# A nanobody interface on a VapC9 PIN-like domain

The site on this archaeal VapC9 PIN-like domain-containing protein mixes aromatic and aliphatic side chains with asparagines, glutamates and exposed backbone. A binder has to cover the nonpolar surface while finding partners for the polar groups it removes from water. All structures and outcomes here are computed predictions, not assay results.

Target sequence: MTLILPDTNILLWPFNGGPDIVEELSQLLPQSQIEIADCVLRELKLLTIPEAKAALSLFKTFPIHNLGEGSADDLLFNAANNGAVIVTNDAELIKRLKDAKFPVARPRGRYKLELIGWVGVQK

Starting nanobody (VHH): EVQLVESGGGVVQPGGSLRLSCAASGFTVSDYGMYWYRQAAGIERELIASIFRRDFTAYVKSVKGRFTISRDNSENTMYLQMNSLRAEDTGLYYCAKSANPFGSGRFNYRNYKLYWGQGTLVTVSS

Computed backbone of the complex, before any changes:
Amino acid sequence: MTLILPDTNILLWPFNGGPDIVEELSQLLPQSQIEIADCVLRELKLLTIPEAKAALSLFKTFPIHNLGEGSADDLLFNAANNGAVIVTNDAELIKRLKDAKFPVARPRGRYKLELIGWVGVQK
Amino acid sequence: EVQLVESGGGVVQPGGSLRLSCAASGFTVSDYGMYWYRQAAGIERELIASIFRRDFTAYVKSVKGRFTISRDNSENTMYLQMNSLRAEDTGLYYCAKSANPFGSGRFNYRNYKLYWGQGTLVTVSS
């Protein structure tokens, strides 16, 4: 079972014209589970934008993955080192993940996700 | 040129109804997130209703069940139907538009921006 951790912008994306990311990720990564990183949940709760309120409502029943305190980018990167697949459109985080040979999923066009890299057997 | 023009505000008694309109020009309302905010005297603007892609809607608790957000793409206009109005609904009502259209790959909440109308006044008094 592959752990998938979307960043804050990915959780907002369905409410800013993106696709049903749950459906898209299940197709891209069979045998996977989406969890919400605690740092991402904290970012969502601080946002007052309409998309964040909608995202909180939609994702409130998903499992929370505890990564602890620190910058979200560093916490997500460390989670990738432990086998999680990060979903992000942040170019700097994507570059870090690719340079480290970690798989990353990113938006492609208006309604799709693409996987960069290879998802191996979990340690 | 992007313009948002609200209309339909006025004076109404408690329990009454009003329908606000937000006429848009310079963009297509179905391509963007569209929102209603309100501002009572002495407090910050608050989001009250949202309409997203495929007419997915969301409301704050204080208006849910009483207010309905909608849009008419043929008239390029967003609406707010307000029923069962209360004194605490008094305020200046603004429509707002997200900066980027749906399907853009450039959304970043750190650079979030809204475009605003000028507002329309709703007064609920006996």
């Amino acid at each position: 079972m592959t752990l998938i951790l979307p960043d804050t912008n990915i959780l907002l994306w369905p409410f800013n014209g993106g696709p049903d990311i749950v459906e898209e990720l299940s197709q891209l990564l069979p045998q996977s589970q989406i969890e919400i990183a605690d740092c991402v949940l904290r970012e969502l709760k601080l946002l007052t934008i309409p998309e964040a309120k909608a995202a909180l409502s939609l994702f409130k029943t998903f499992p929370i993955h505890n990564l602890g305190e620190g910058s979200a980018d560093d916490l997500l990167f460390n989670a990738a080192n432990n086998g999680a697949v990060i979903v992000t459109n942040d170019a700097e985080l994507i570059k870090r993940l690719k340079d480290a040979k970690f798989p990353v999923a990113r938006p492609r066009g208006r309604y799709k996700l693409e996987l960069i890299g290879w998802v191996g057997v979990q340690k | 040129e992007v313009q948002l023009v609200e209309s339909g505000g006025g004076v109404v008694q408690p329990g009454g109804s009003l329908r606000l309109s937000c006429a848009a020009s310079g963009f297509t309302v179905s391509d963007y997130g569209m929102y209603w905010y309100r501002q009572a005297a002495g407090i910050e603007r608050e989001l009250i209703a949202s309409i997203f892609r495929r007419d997915f809607t969301a409301y704050v608790k204080s208006v849910k069940g009483r207010f309905t957000i909608s849009r008419d793409n043929s008239e390029n206009t967003m609406y707010l139907q307000m029923n069962s109005l209360r004194a605490e609904d008094t305020g200046l009502y603004y429509c707002a538009k997200s900066a980027n259209p749906f399907g853009s790959g450039r959304f970043n909440y750190r650079n979030y921006k809204l475009y605003w109308g000028q507002g329309t006044l709703v007064t609920v008094s006996s």

Residues are numbered sequentially along each chain, not by an antibody scheme. Each candidate makes one change to the parent, the best binder so far, and a change is carried forward only if it improves on that parent.

## CDR2 and CDR3 around target F15 and E51

In terms of predicted binding, F52->Y is a step backward from the parent. In CDR2, F52 rests against target F15, P50, E51 and A54, whereas the tyrosine candidate cannot be placed reliably. The added hydroxyl may be costly to bury in this largely nonpolar patch.

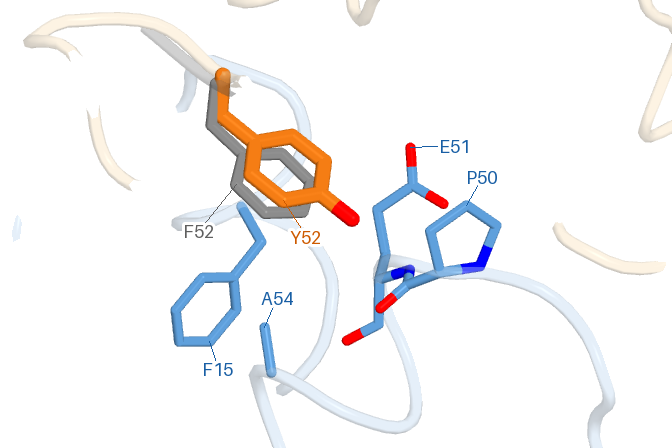
F52->Y beside target F15, P50, E51 and A54, with the old side chain gray, the new one orange and target residues blue. Each close-up shows one of several predicted models, with close polar atoms joined by dashes; the description keeps to bonds found in a majority of the models.

The binder with F56->M is predicted to be comparable to the parent. Both side chains lie against target F15, suggesting that this CDR2 contact needs hydrophobic surface more than a ring.

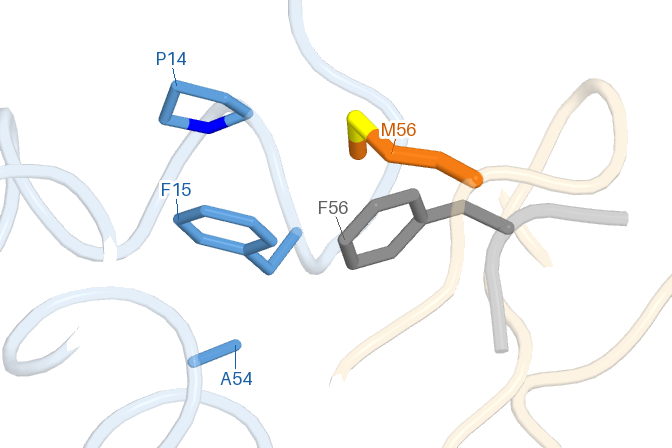
F56->M near target P14, F15 and A54.

From what the model says, Y112->I likely diminishes binding. The CDR3 tyrosine contacts target I49 and E51 and hydrogen-bonds to E51, while the isoleucine candidate has no dependable pose. Isoleucine is shorter and lacks both ring and hydroxyl, any of which could matter.

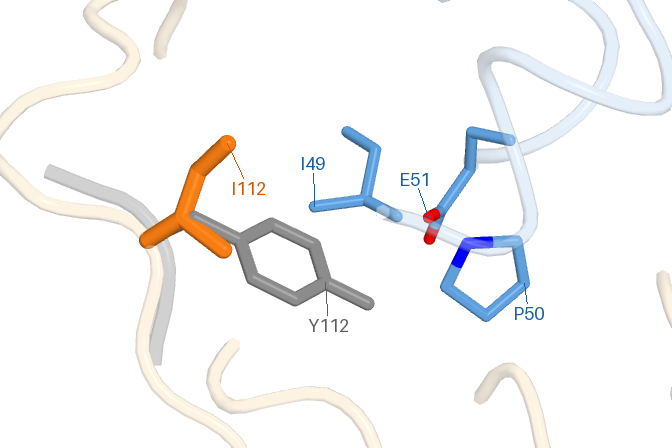
Y112->I laid onto the parent's pose, with target I49, P50 and E51.

## CDR3 near target N89 and N16

For computed binding, R106->D is neither a gain nor a loss. Arginine has no persistent target contact, and aspartate only grazes target N89. Charge seems to matter little at this loosely engaged position.

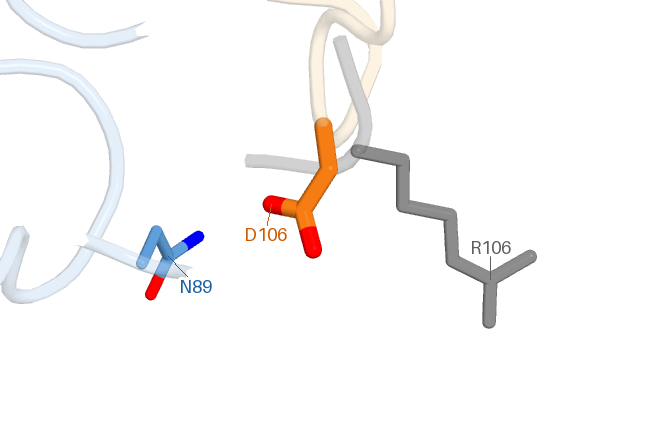
R106->D near target N89.

The binder with S98->H is a stronger predicted hit and becomes the parent. Both residues only brush target N16 and E51, so their own contacts do not explain the gain. Elsewhere, binder G103 gains a backbone-to-backbone hydrogen bond with target N16, binder F107 reaches target E51, and binder R53 moves its hydrogen bond from the backbone of target G18 to that of G17. Histidine may help by reseating CDR3.

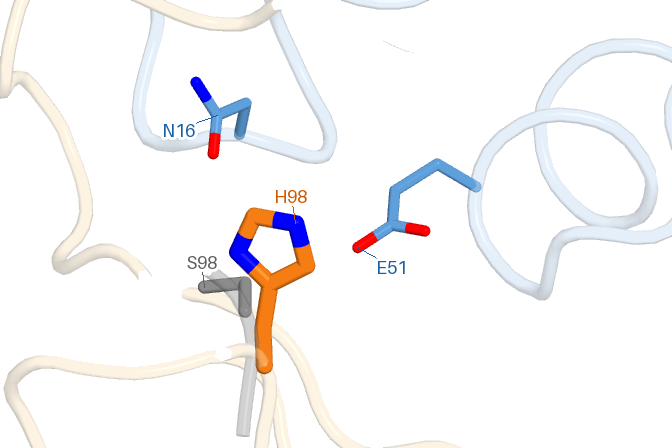
S98->H near target N16 and E51.

## The target surface from T8 to G18

According to the model, R53->Y likely enhances binding, and it is carried forward with H98. The CDR2 arginine contacts target G17 and Y111 and hydrogen-bonds to both. Tyrosine keeps only the packing against G17, which binder F102 now leaves. Fewer contacts do not account for a gain, though a flat, less flexible side chain may suit the exposed backbone of a glycine.

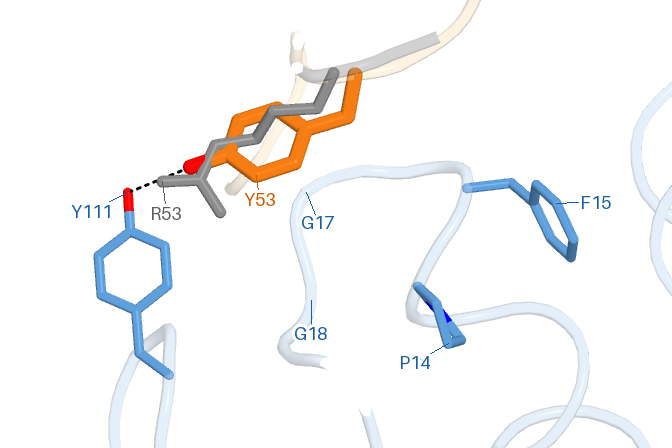
R53->Y near target F15, G17, G18 and Y111.

In terms of modelled binding, F107->N is level with the parent. The CDR3 phenylalanine lies against target L12, N16 and E51, while asparagine merely skims target N9. The ring's contacts appear to add little in this parent, which keeps F107.

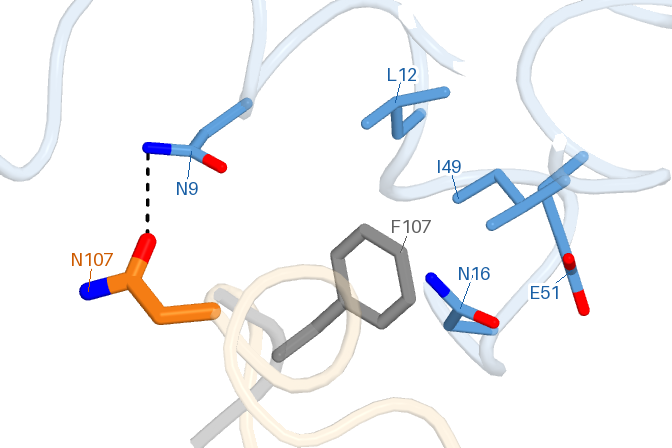
F107->N near target N9, L12, N16 and E51.

The binder with Y53->G is predicted to be a far weaker hit. The ring that covers target G17 is gone, and no reliable pose emerges. Glycine probably both removes packing surface and loosens CDR2.

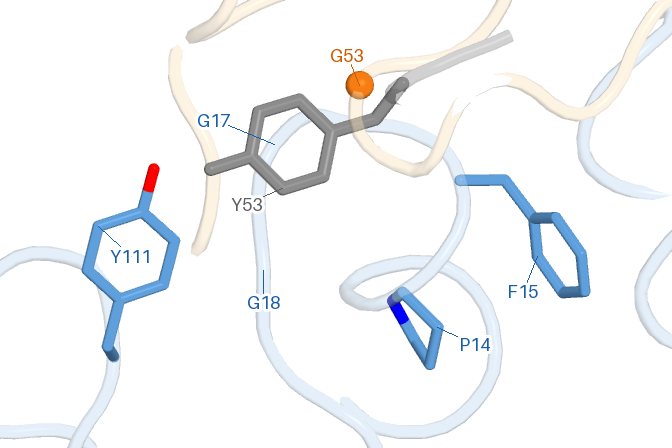
Y53->G near target F15, G17, G18 and Y111.

The model suggests that Y109->W has little effect on binding. In CDR3, tyrosine contacts target T8, N9, L12 and L47, and hydrogen-bonds to target E43 and, through its backbone, to N9. Tryptophan retains only the two leucines, so covering them may be the main job here.

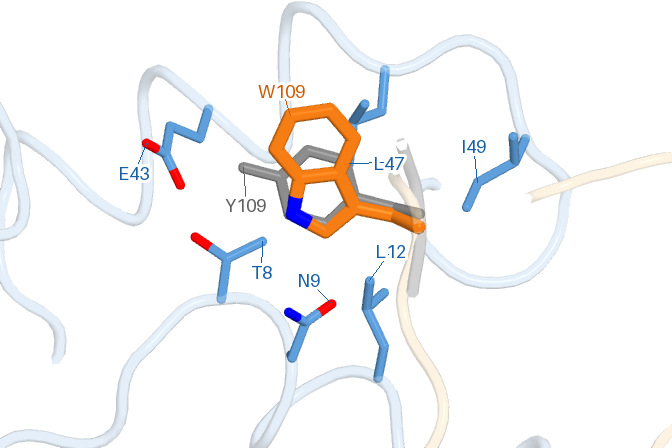
Y109->W near target T8, N9, L12, E43 and L47.

## The middle of CDR3 near target W13 and N9

For predicted binding, R106->P is a large improvement, and it joins H98 and Y53 in the parent. Where arginine has no lasting partner, proline nestles against target W13, N89 and P107. New hydrogen bonds link binder H98 and the P101 backbone to target N16, and the binder G105 backbone to target W13. Proline restricts backbone rotation, so it plausibly holds the loop in a shape that fits.

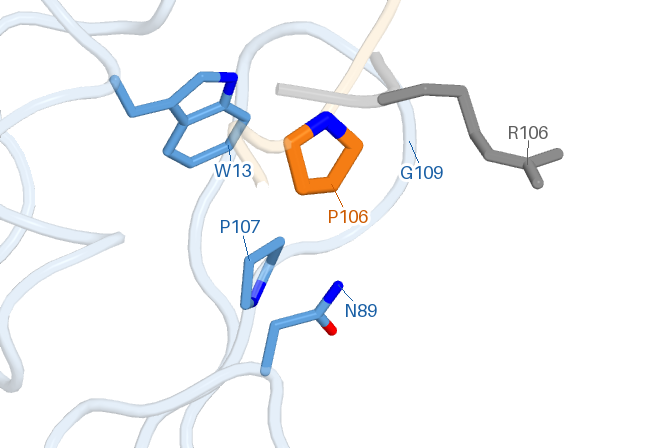
R106->P with the old binder laid onto the new pose, near target W13, N89 and P107.

The binder with N108->L is a far weaker hit by prediction. Either residue makes only glancing contact with target N9, but the leucine candidate loses the backbone hydrogen bonds from binder Y53 to target F15 and from binder P101 to target N16. Binder F107 also leaves target W13. The damage looks indirect, perhaps through altered loop shape.

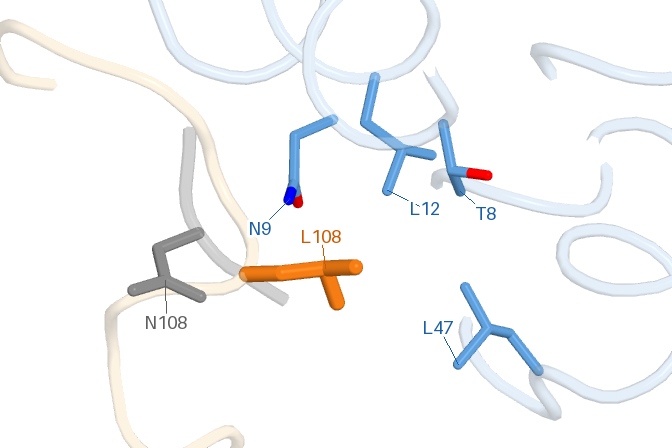
N108->L near target T8, N9, L12 and L47.

From what the model says, P106->M likely diminishes binding sharply. Methionine gives up target W13, N89 and P107 for a faint touch on N9, and the hydrogen bonds that arrived with proline disappear. A flexible hydrophobic chain apparently cannot stand in for the ring.

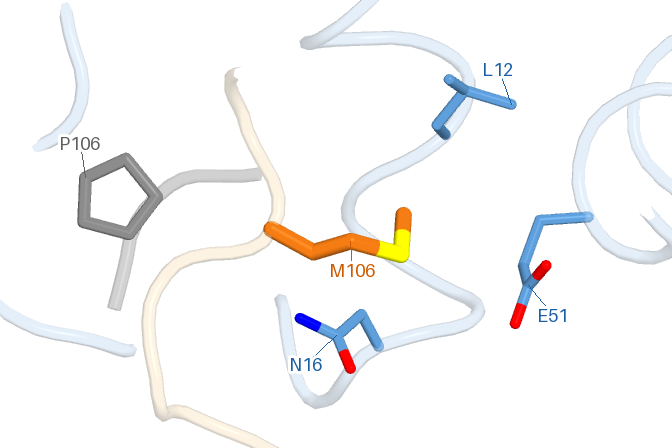
P106->M with the old binder laid onto the new pose, showing target L12, N16 and E51.

In terms of expected binding, N108->D is neither a gain nor a loss. Aspartate grazes target N9 just as asparagine does. Both are short, polar and common in turns, so they may support the same loop shape.

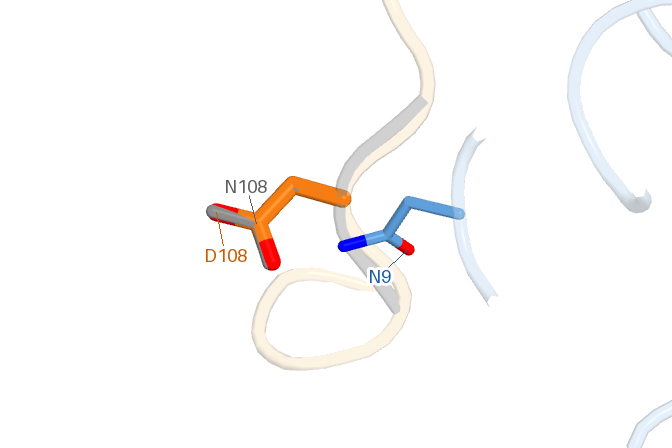
N108->D near target N9.

## CDR3 against target I49 to E51

The binder with Y112->A is computed to be a much weaker hit. In this parent, tyrosine spans target I49, P50 and E51 and hydrogen-bonds to E51, whereas alanine reaches only I49. Binder H98 also loses its bond to target N16, suggesting that the effect spreads through the loop.

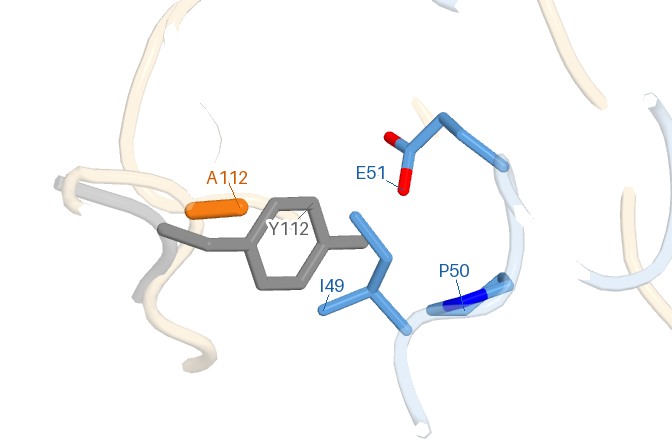
Y112->A near target I49, P50 and E51.

The model indicates that Y112->N likely weakens binding greatly. Asparagine also keeps only target I49, and the bond from binder H98 to target N16 is again lost. Polarity seems insufficient without tyrosine's reach and broad face.

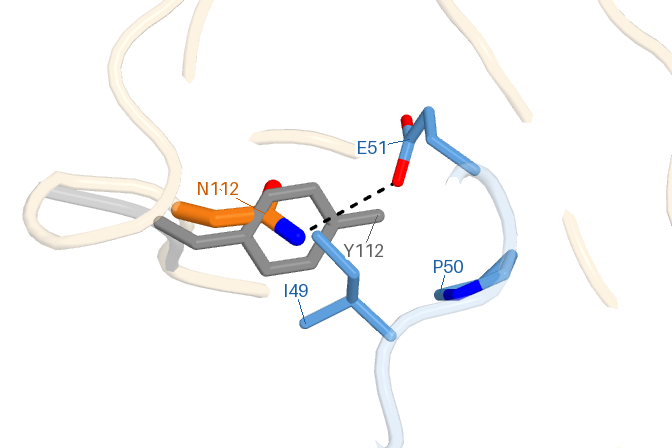
Y112->N near target I49, P50 and E51.

## CDR3 positions 106 to 108

In predicted binding, P106->L is a large step backward. Leucine still contacts target W13 and N89 but misses P107. Binder H98 and P101 lose their hydrogen bonds to target N16, as does binder Y53 to target F15. Keeping some local packing is not enough, which supports a backbone role for proline.

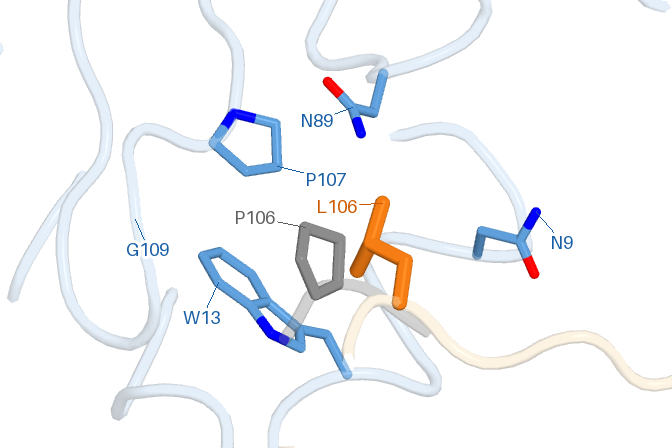
P106->L near target W13, N89 and P107.

The binder with N108->H is modelled as a far weaker hit. Histidine makes fuller contact with target N9 than asparagine does, yet the binder P101 backbone loses its hydrogen bond to target N16. As with leucine, a bulkier residue may distort the loop.

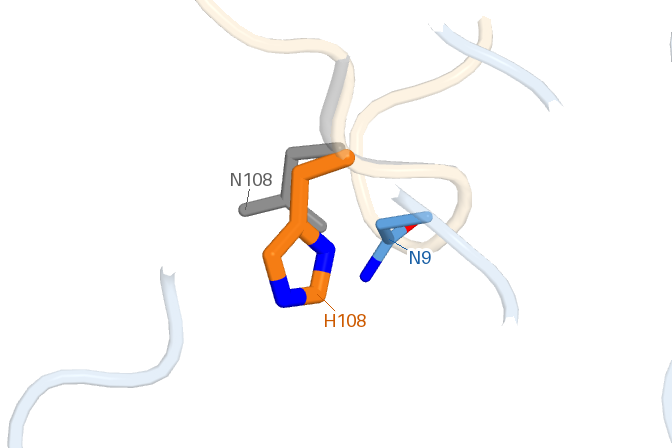
N108->H near target N9.

From what the model says, F107->N in the current parent likely diminishes binding severely. Phenylalanine now contacts target L12, W13, N16, I49 and E51, while asparagine only brushes N9 and N16. Binder F102 regains target G17, but hydrogen bonds are lost from binder Y53 to target F15 and from binder H98 and P101 to target N16. The same change is neutral in a parent differing only at position 106, so proline appears to seat the ring where the interface depends on it.

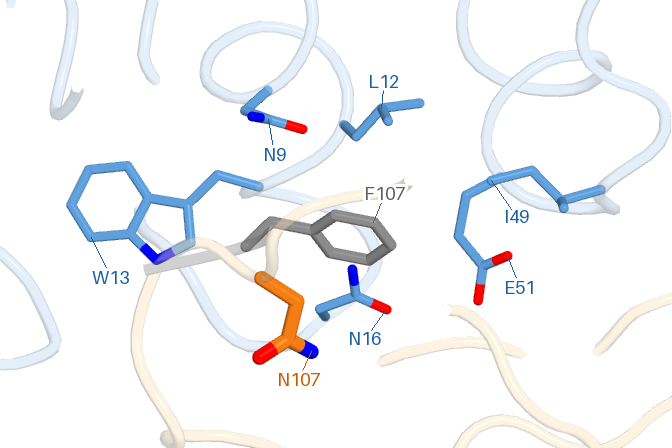
F107->N near target L12, W13, N16, I49 and E51.

## The whole interface

The best design carries R53->Y + S98->H + R106->P. It is predicted to bind far better than the start, with a confidently modelled interface.

Final sequence: EVQLVESGGGVVQPGGSLRLSCAASGFTVSDYGMYWYRQAAGIERELIASIFYRDFTAYVKSVKGRFTISRDNSENTMYLQMNSLRAEDTGLYYCAKHANPFGSGPFNYRNYKLYWGQGTLVTVSS

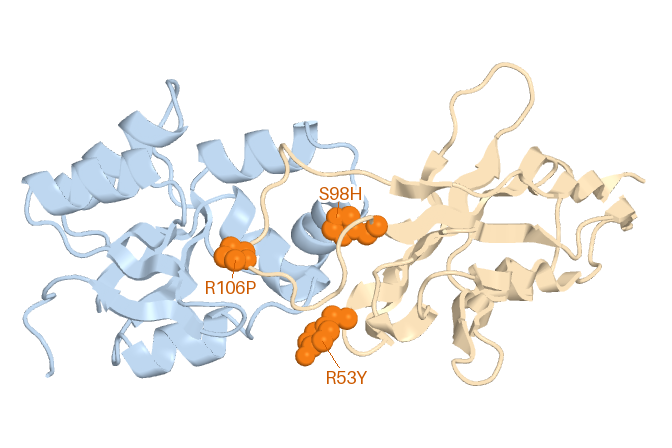
The final complex, with the target pale blue, the binder pale orange and side chains that differ from the start as orange spheres.

The predictions favor aromatic cover for the target's nonpolar patches. In the binder, that means phenylalanine at 52 against target F15 and P50, tyrosine at 53 over target G17, and tyrosine at 112 reaching target E51. In CDR3 they also favor histidine at 98, proline at 106 together with phenylalanine at 107, and a short polar residue, asparagine or aspartate, at 108. This combination appears to position the loop for hydrogen bonds to target W13 and N16.

Binder positions 56 and 109 accept methionine and tryptophan, respectively, in the parents tested. Binder Y35 also hydrogen-bonds to target E51, though no candidate tests its importance. The predictions argue against a hydroxyl at 52, glycine at 53, flexible chains in place of P106, asparagine at 107 beside that proline, leucine or histidine at 108, and smaller, nonaromatic residues at 112.